Client: The target is dihydroneopterin aldolase from Gemmatimonadota: MSSDGSPRRTDPARRGRAHPPAAQSTPVAGEREITLRGMRFHALVGILEHERTVPQPLEVDLTVRSAAEDGILDYRRLYEQVERVVSAGPIDYLENIAERITRAAMEDSRIRLARVAVRKPHVALPGPLAYAEVVVRREREEGSR

The starting design is a 67-residue minibinder: PAWARRYLIEERGIRIPESIRRDRDFDSEREFRLATDEGEYTLRIVNRRGRLTAAFISPDGREEPLR

This is the structural model for those sequences.
Amino acid sequence: MSSDGSPRRTDPARRGRAHPPAAQSTPVAGEREITLRGMRFHALVGILEHERTVPQPLEVDLTVRSAAEDGILDYRRLYEQVERVVSAGPIDYLENIAERITRAAMEDSRIRLARVAVRKPHVALPGPLAYAEVVVRREREEGSR
Amino acid sequence: PAWARRYLIEERGIRIPESIRRDRDFDSEREFRLATDEGEYTLRIVNRRGRLTAAFISPDGREEPLR
């Protein structure tokens, strides 16, 4: 199972979940990818009164990709960036959180792609819902070689 | 359900263009997903070089392009 190249999509399939060592480096330059998955927080997020004063559960995934030769990215620094955004005080919308995290990560010029997913289980909407999720992916425009 | 489609298109769709348009130097993609009892409903907005496209995606994978 290893090897394969299961049908790839632009995003999740490329994060190398069960992918592994097999298929090689392609003709494009090597890249390194780090995923912090399932980070859990309680944060003030939402526009309803109680959401602004009672921390709500959130779960965050962050994936970043850089060129392999640019050195090793520090996952602890990435975690700290996520924590800083979610702890900044009341935030109106999940998309604000996701956007702020991707922008913060991309301030490091070594990072060429950042993808954030933010899930919030307790959302007041008209029907049954396990969670709302916002996914933001941001990628530098660059020539390929 | 109909409420999920209405919420995604009418509540979230209106706001998205402003925030994404400021990313002219990056390609980006945003999805809002609601995990309902009837499956996952998604609003997807893609920005490629300043051109925005949007679609609503129902749990069976059917896509409906939006303006």

Where do they meet?

Consultant: The binder's first strand pairs with the target's strand from Ala130 to Glu139. Other binder residues reach the target's helix bearing Glu95 and Glu99 and its loop around Leu125. Any residue numbered above 67 is the target's. Every structure and outcome here is computed, and nothing is measured.

Client: The first round changes binder Arg12 to Glu and Arg15 to Ser. Both touch target Tyr93, Arg15 with a hydrogen bond, and Arg12 forms a salt bridge with Glu95. True or false: the pair favors binding.

Consultant: False; it is predicted to disfavor binding, so the start remains the running best. Glu12 makes no lasting contact and Ser15 only grazes Glu95, though binder Arg30 picks up that bridge. Removing two positive charges near an acidic residue may hurt, but neither substitution can be blamed alone.

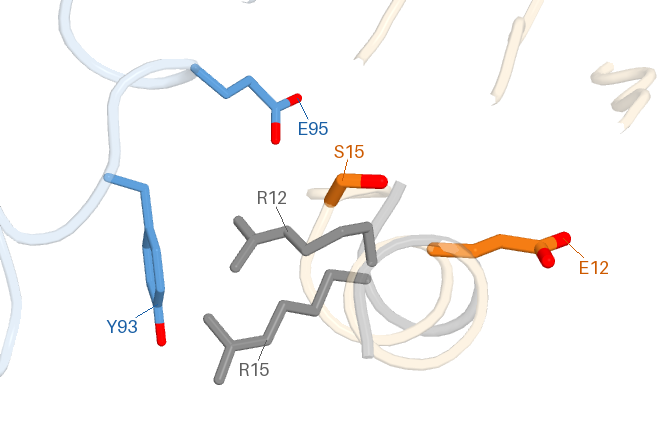
Arg12 to Glu and Arg15 to Ser near target Tyr93 and Glu95, with old side chains gray, new ones orange and target residues blue. Here and below, any dashes link polar atoms that lie close in one sampled model; the discussion ignores those that don't recur across predictions.

Client: Glu29, in the binder's first strand, has a backbone hydrogen bond and a salt bridge to target Arg137. Is binding lower or higher after Glu29 to Phe?

Consultant: Lower, by prediction, so it is dropped. Phe keeps the backbone bond and rests against Arg137 without a bridge, while binder Arg33 loses Val135. The bulky ring may fit poorly here.

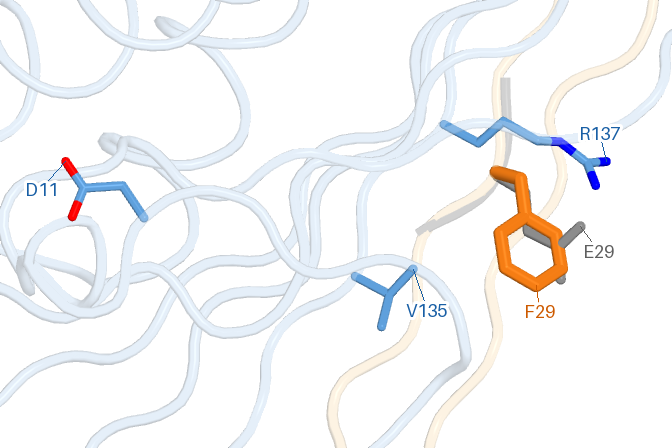
Glu29 to Phe, with target Val135 and Arg137.

Client: Arg12, in the binder's first helix, touches Tyr93 and bridges to Glu95. Does Arg12 to Phe improve binding, or is it a liability?

Consultant: Neither; it is predicted to be neutral and isn't kept. Phe hardly reaches Glu95, but binder Arg15 takes over the bridge, which may compensate.

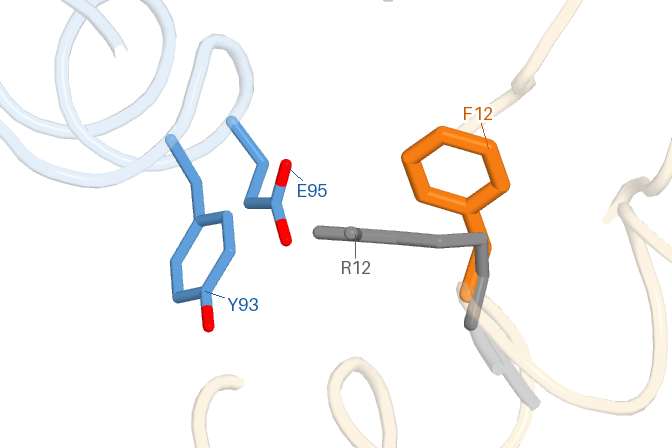
Arg12 to Phe, with target Tyr93 and Glu95.

Client: Binder loop residue Arg15 lies against Tyr93 and hydrogen-bonds to it. Does Arg15 to Met make the association less stable?

Consultant: No, modelled stability is about the same, and Arg stays. Met still leans on Tyr93, though binder Leu34 loses Leu125. The hydrogen bond seems dispensable.

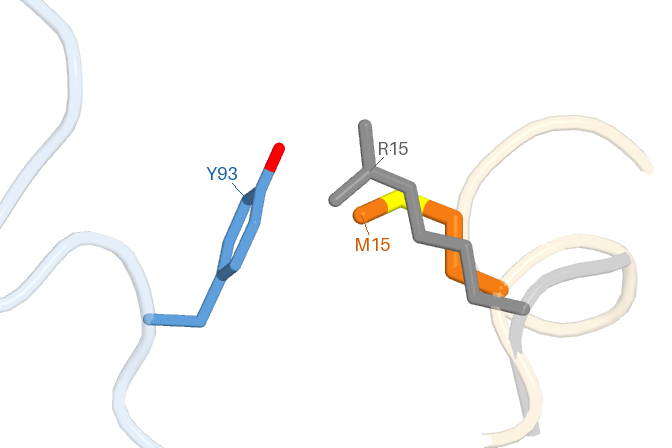
Arg15 to Met, with target Tyr93.

Client: Binder loop residue Phe26 sits against Met106, Arg138, Glu139 and Arg140. Is Phe26 to Gln beneficial, detrimental or neutral?

Consultant: Neutral in the prediction, and not adopted. Gln only brushes those residues, so the ring apparently contributes less than its contacts suggest.

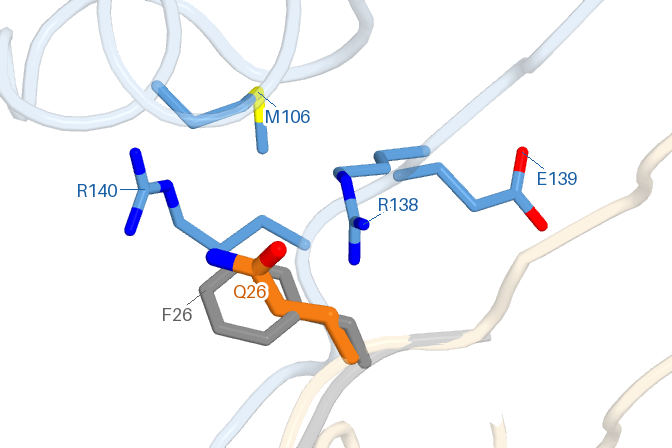
Phe26 to Gln, with target Met106, Arg138, Glu139 and Arg140.

Client: Arg33, in the pairing strand, has a backbone bond and a salt bridge to Glu133, touches Val135 and lies near Arg115. Is the Arg33 to Glu variant predicted to bind more strongly?

Consultant: No, it appears to bind far more weakly and is discarded. The backbone bond survives, but the bridge and Val135 contact go. Facing Glu133 with another negative charge probably turns attraction into repulsion.

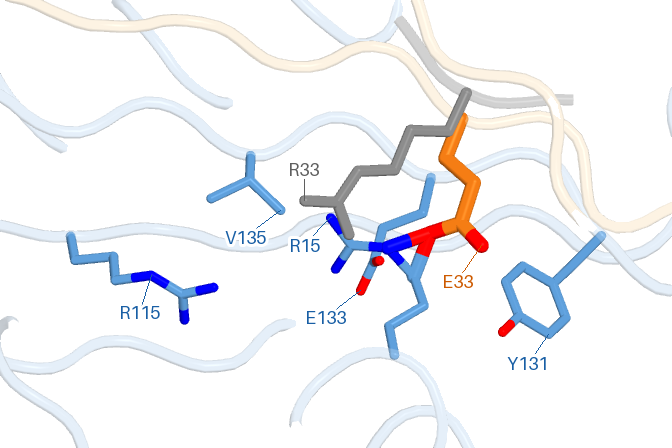
Arg33 to Glu, with target Arg115, Glu133 and Val135.

Client: Back to Glu29, which bridges to Arg137. True or false: relative to the running best, Glu29 to Ile favors binding.

Consultant: False; predicted binding is unaffected, and Glu stays. Ile keeps the backbone bond and contacts Arg137, while binder Arg49 loses its bridge to Glu141. Ile cannot form a salt bridge either, so Phe's trouble was more likely shape than charge.

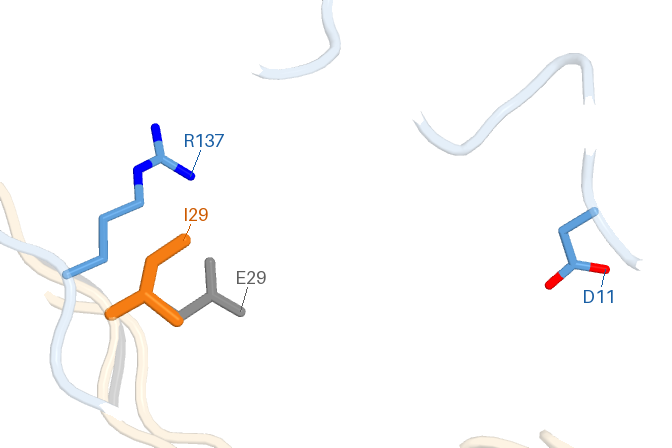
Glu29 to Ile, with target Arg137.

Client: Arg30, in the same strand, touches Val136 and bridges to Glu99. Is binding lower or higher after Arg30 to Val?

Consultant: Higher, as computed, making this the running best. Val keeps only Val136, but binder Pro17 now meets Glu95 and Glu99, and binder Ile20 meets Glu99. A compact, strand-favoring side chain may let those neighbors settle against the target's helix.

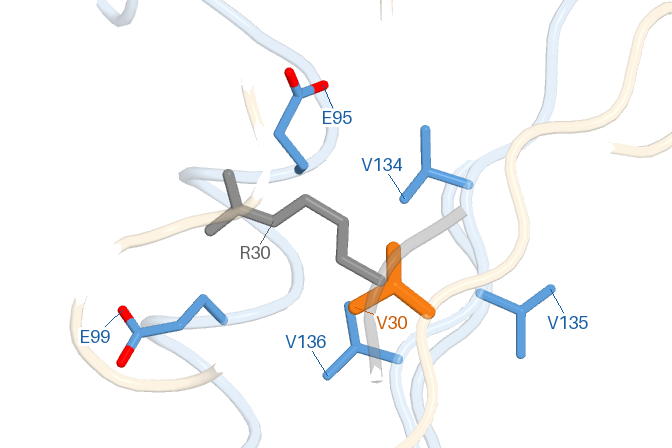
Arg30 to Val, with target Glu95, Glu99 and Val136.

Client: Further along, Phe32 rests on Glu95 and Val134. Does Phe32 to Glu improve binding, or is it a liability?

Consultant: It's a large predicted liability and is rejected. The binder shifts, Glu32 retains only Val134, and binder Glu31 gains a hydrogen bond to target His19. A negative charge probably suits neither nonpolar Val134 nor acidic Glu95.

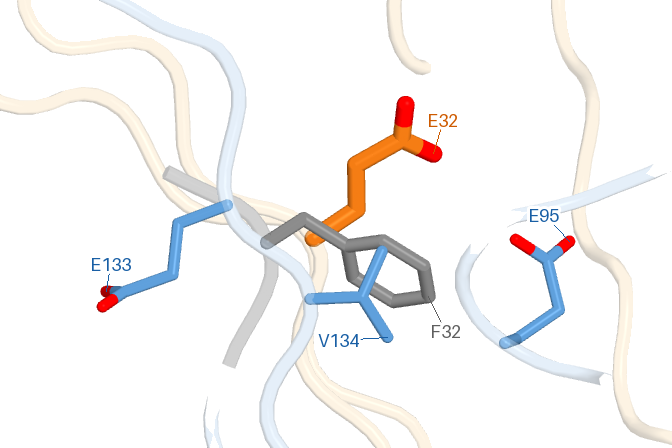
Phe32 to Glu, with target Glu95, Glu133 and Val134.

Client: Ser28, early in that strand, contacts Arg138. Does Ser28 to Ile make the association less stable?

Consultant: No, it is predicted to become more stable, so Ile28 joins Val30 in the running best. The partner is still Arg138. Ile may cover the arginine's nonpolar stem better and steady the strand.

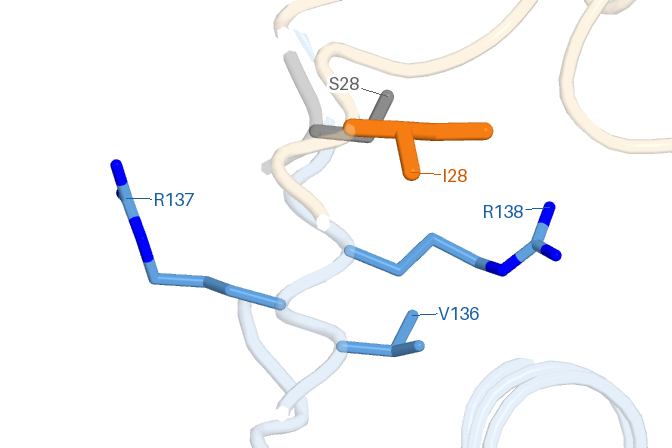
Ser28 to Ile, with target Val136, Arg137 and Arg138.

Client: Arg33 still bridges to Glu133 and touches Val135. Choose a label for Arg33 to Tyr: beneficial, detrimental or neutral.

Consultant: Detrimental in the prediction, so Arg stays. Tyr keeps the backbone bond and contacts Glu133, Val135 and target His19, but the bridge is gone. Together with the Glu result, this suggests the positive charge matters.

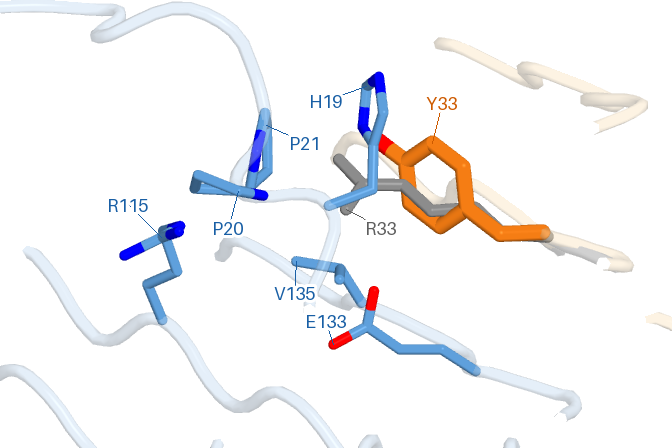
Arg33 to Tyr, with target His19, Glu133 and Val135.

Client: Binder Tyr7, in the first helix, touches Leu125; binder Ser19, in the second, hydrogen-bonds to Glu99 and Arg103. Is the variant with Tyr7 to Phe and Ser19 to His predicted to bind more strongly?

Consultant: No, it appears to bind more weakly, and both are dropped. Phe keeps Leu125, while His touches Glu99 without either hydrogen bond. Losing those bonds is a plausible cause, but the substitutions aren't separated.

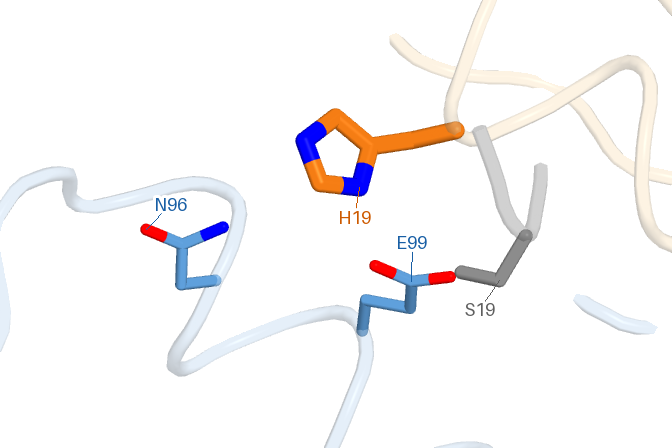
Ser19 to His, with the old binder overlaid on the new pose, near target Asn96 and Glu99.

Client: Leu34, in the pairing strand, contacts Leu129 and Ala132. True or false: Leu34 to Val favors binding.

Consultant: False; it is expected to disfavor binding, so Leu stays. Val reaches Leu129 but misses Ala132, probably leaving this nonpolar patch underfilled.

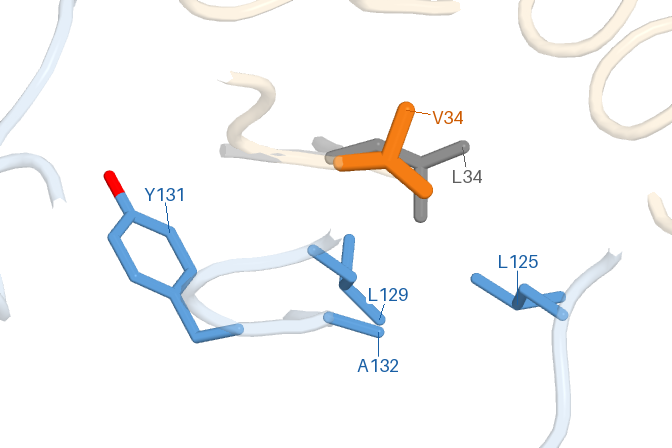
Leu34 to Val, with the old binder overlaid on the new pose, near target Leu129 and Ala132.

Client: Binder loop residue Arg49 bridges to Glu141. Is binding lower or higher after Arg49 to Ser?

Consultant: Neither; predicted binding is essentially the same, and Arg remains. Ser scarcely reaches Glu141, suggesting this loop-to-loop bridge adds little.

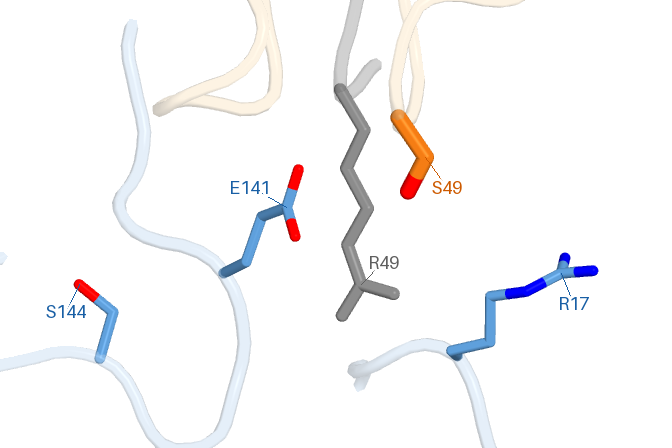
Arg49 to Ser, with target Glu141.

Client: Phe32 lies against Glu95 and Val134. Does Phe32 to Trp improve binding, or is it a liability?

Consultant: Neither; it is modelled as neutral and isn't kept. Trp holds both contacts and hydrogen-bonds to Glu95, while binder Arg15 stops leaning on Tyr93. Either aromatic ring seems to serve.

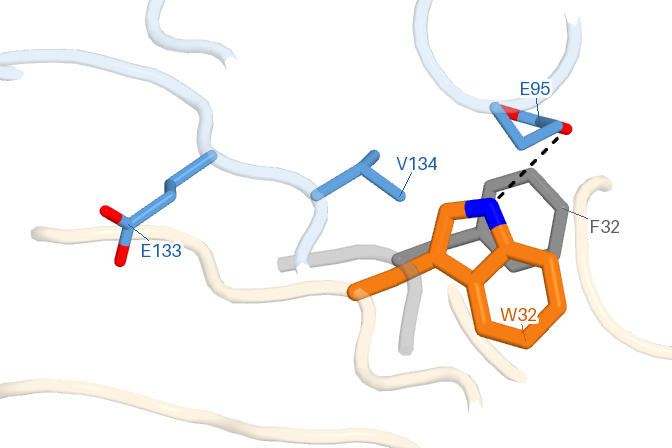
Phe32 to Trp, with target Glu95 and Val134.

Client: Binder loop residue Ile14 has no lasting target contact, and Glu40, in the second strand, lies near Glu133. Do Ile14 to Pro and Glu40 to Ile make the association less stable?

Consultant: No, it is predicted to become more stable, and both enter the running best. Pro14 stays clear of the target and Ile40 grazes Tyr131, while binder Arg15 loses Tyr93 and Asp37 loses Pro128. Relieved charge repulsion or a stiffer loop could explain it; neither substitution gets sole credit.

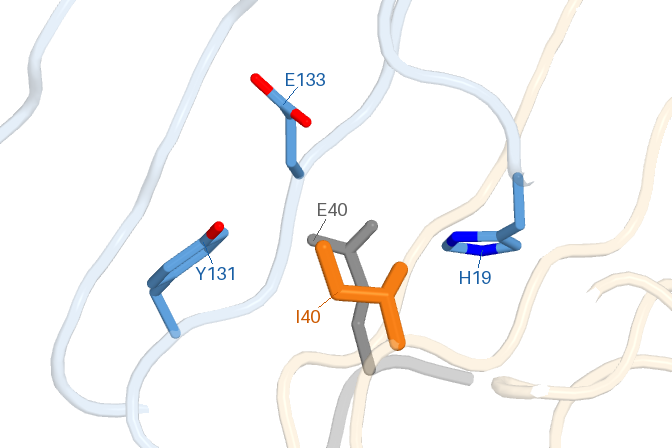
Glu40 to Ile, with target Tyr131 and Glu133.

Client: Arg44, in the binder's second strand, makes no consistent target contact. Is Arg44 to Leu beneficial, detrimental or neutral?

Consultant: Neutral as computed, and left out. Leu makes none either, which likely explains the indifference.

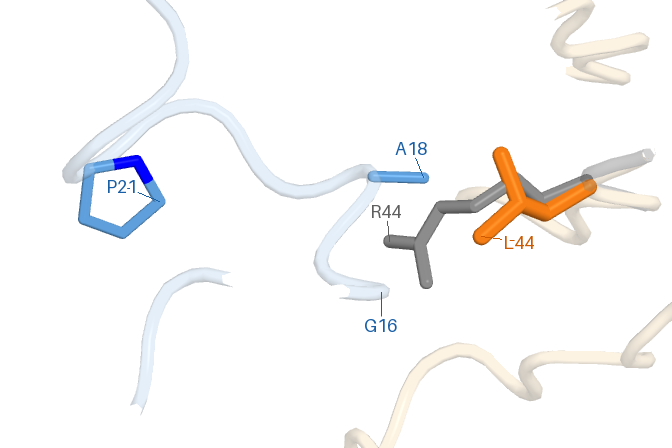
Arg44 to Leu, with target Gly16, Ala18 and Pro21.

Client: Tyr41, in that strand, also lacks a lasting contact. Is the Tyr41 to Ser variant predicted to bind more strongly?

Consultant: No, it appears comparable, so Tyr stays. Ser is likewise away from the target.

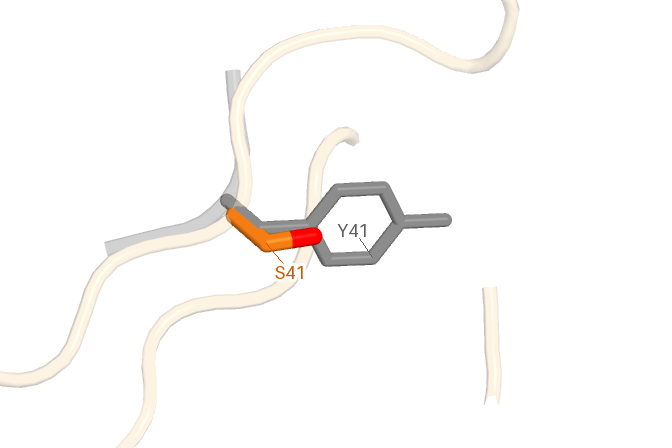
Tyr41 to Ser, with no target residue close enough to draw.

Client: Binder Ile20, in the second helix, touches Glu99 and Val136, and Glu31 has a backbone bond to Val135. True or false: Ile20 to Leu with Glu31 to Asp favors binding.

Consultant: False; predicted binding is unaffected, and neither is kept. Both conservative substitutions preserve those contacts, though binder Phe26 loses Arg138 and Arg33 loses Val135.

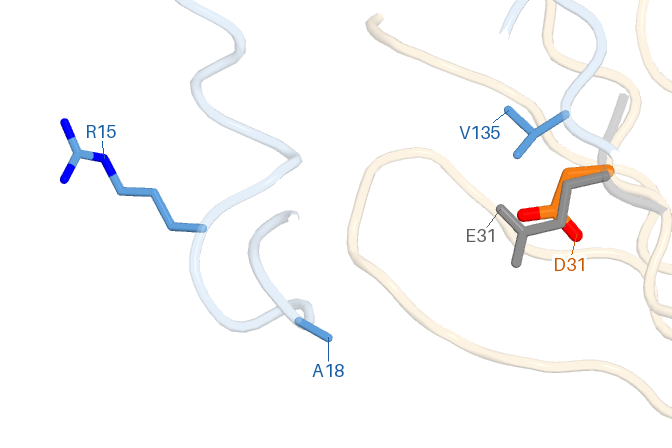
Glu31 to Asp, with target Val135.

Client: Which design is best overall?

Consultant: The one carrying Ile14 to Pro, Ser28 to Ile, Arg30 to Val and Glu40 to Ile, predicted to bind far better than the start: PAWARRYLIEERGPRIPESIRRDRDFDIEVEFRLATDEGIYTLRIVNRRGRLTAAFISPDGREEPLR

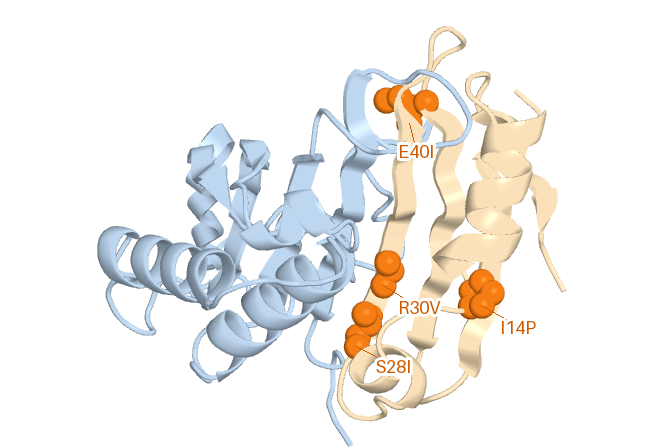
The final complex, with the target pale blue, the binder pale orange and side chains differing from the start as orange spheres.

Client: What does this target want from a binder?

Consultant: The predictions favor a strand paired along target Ala130 to Glu139, with nonpolar side chains at alternating binder positions: Ile at 28 against Arg138, compact Val at 30 against Val136, an aromatic at 32 against Val134, and Leu at 34 reaching Leu129 and Ala132. On the opposite face, they favor Arg at 33 beside Glu133. More tentatively, from paired substitutions, they favor Ser at 19 near Glu99, and Pro at 14 with an uncharged residue at 40. Binder positions 26, 41, 44 and 49 look tolerant.

The predictions argue against Glu at 32 or 33 above all, and also against Tyr at 33, Phe at 29, shortening Leu34, or combining Glu at 12 with Ser at 15.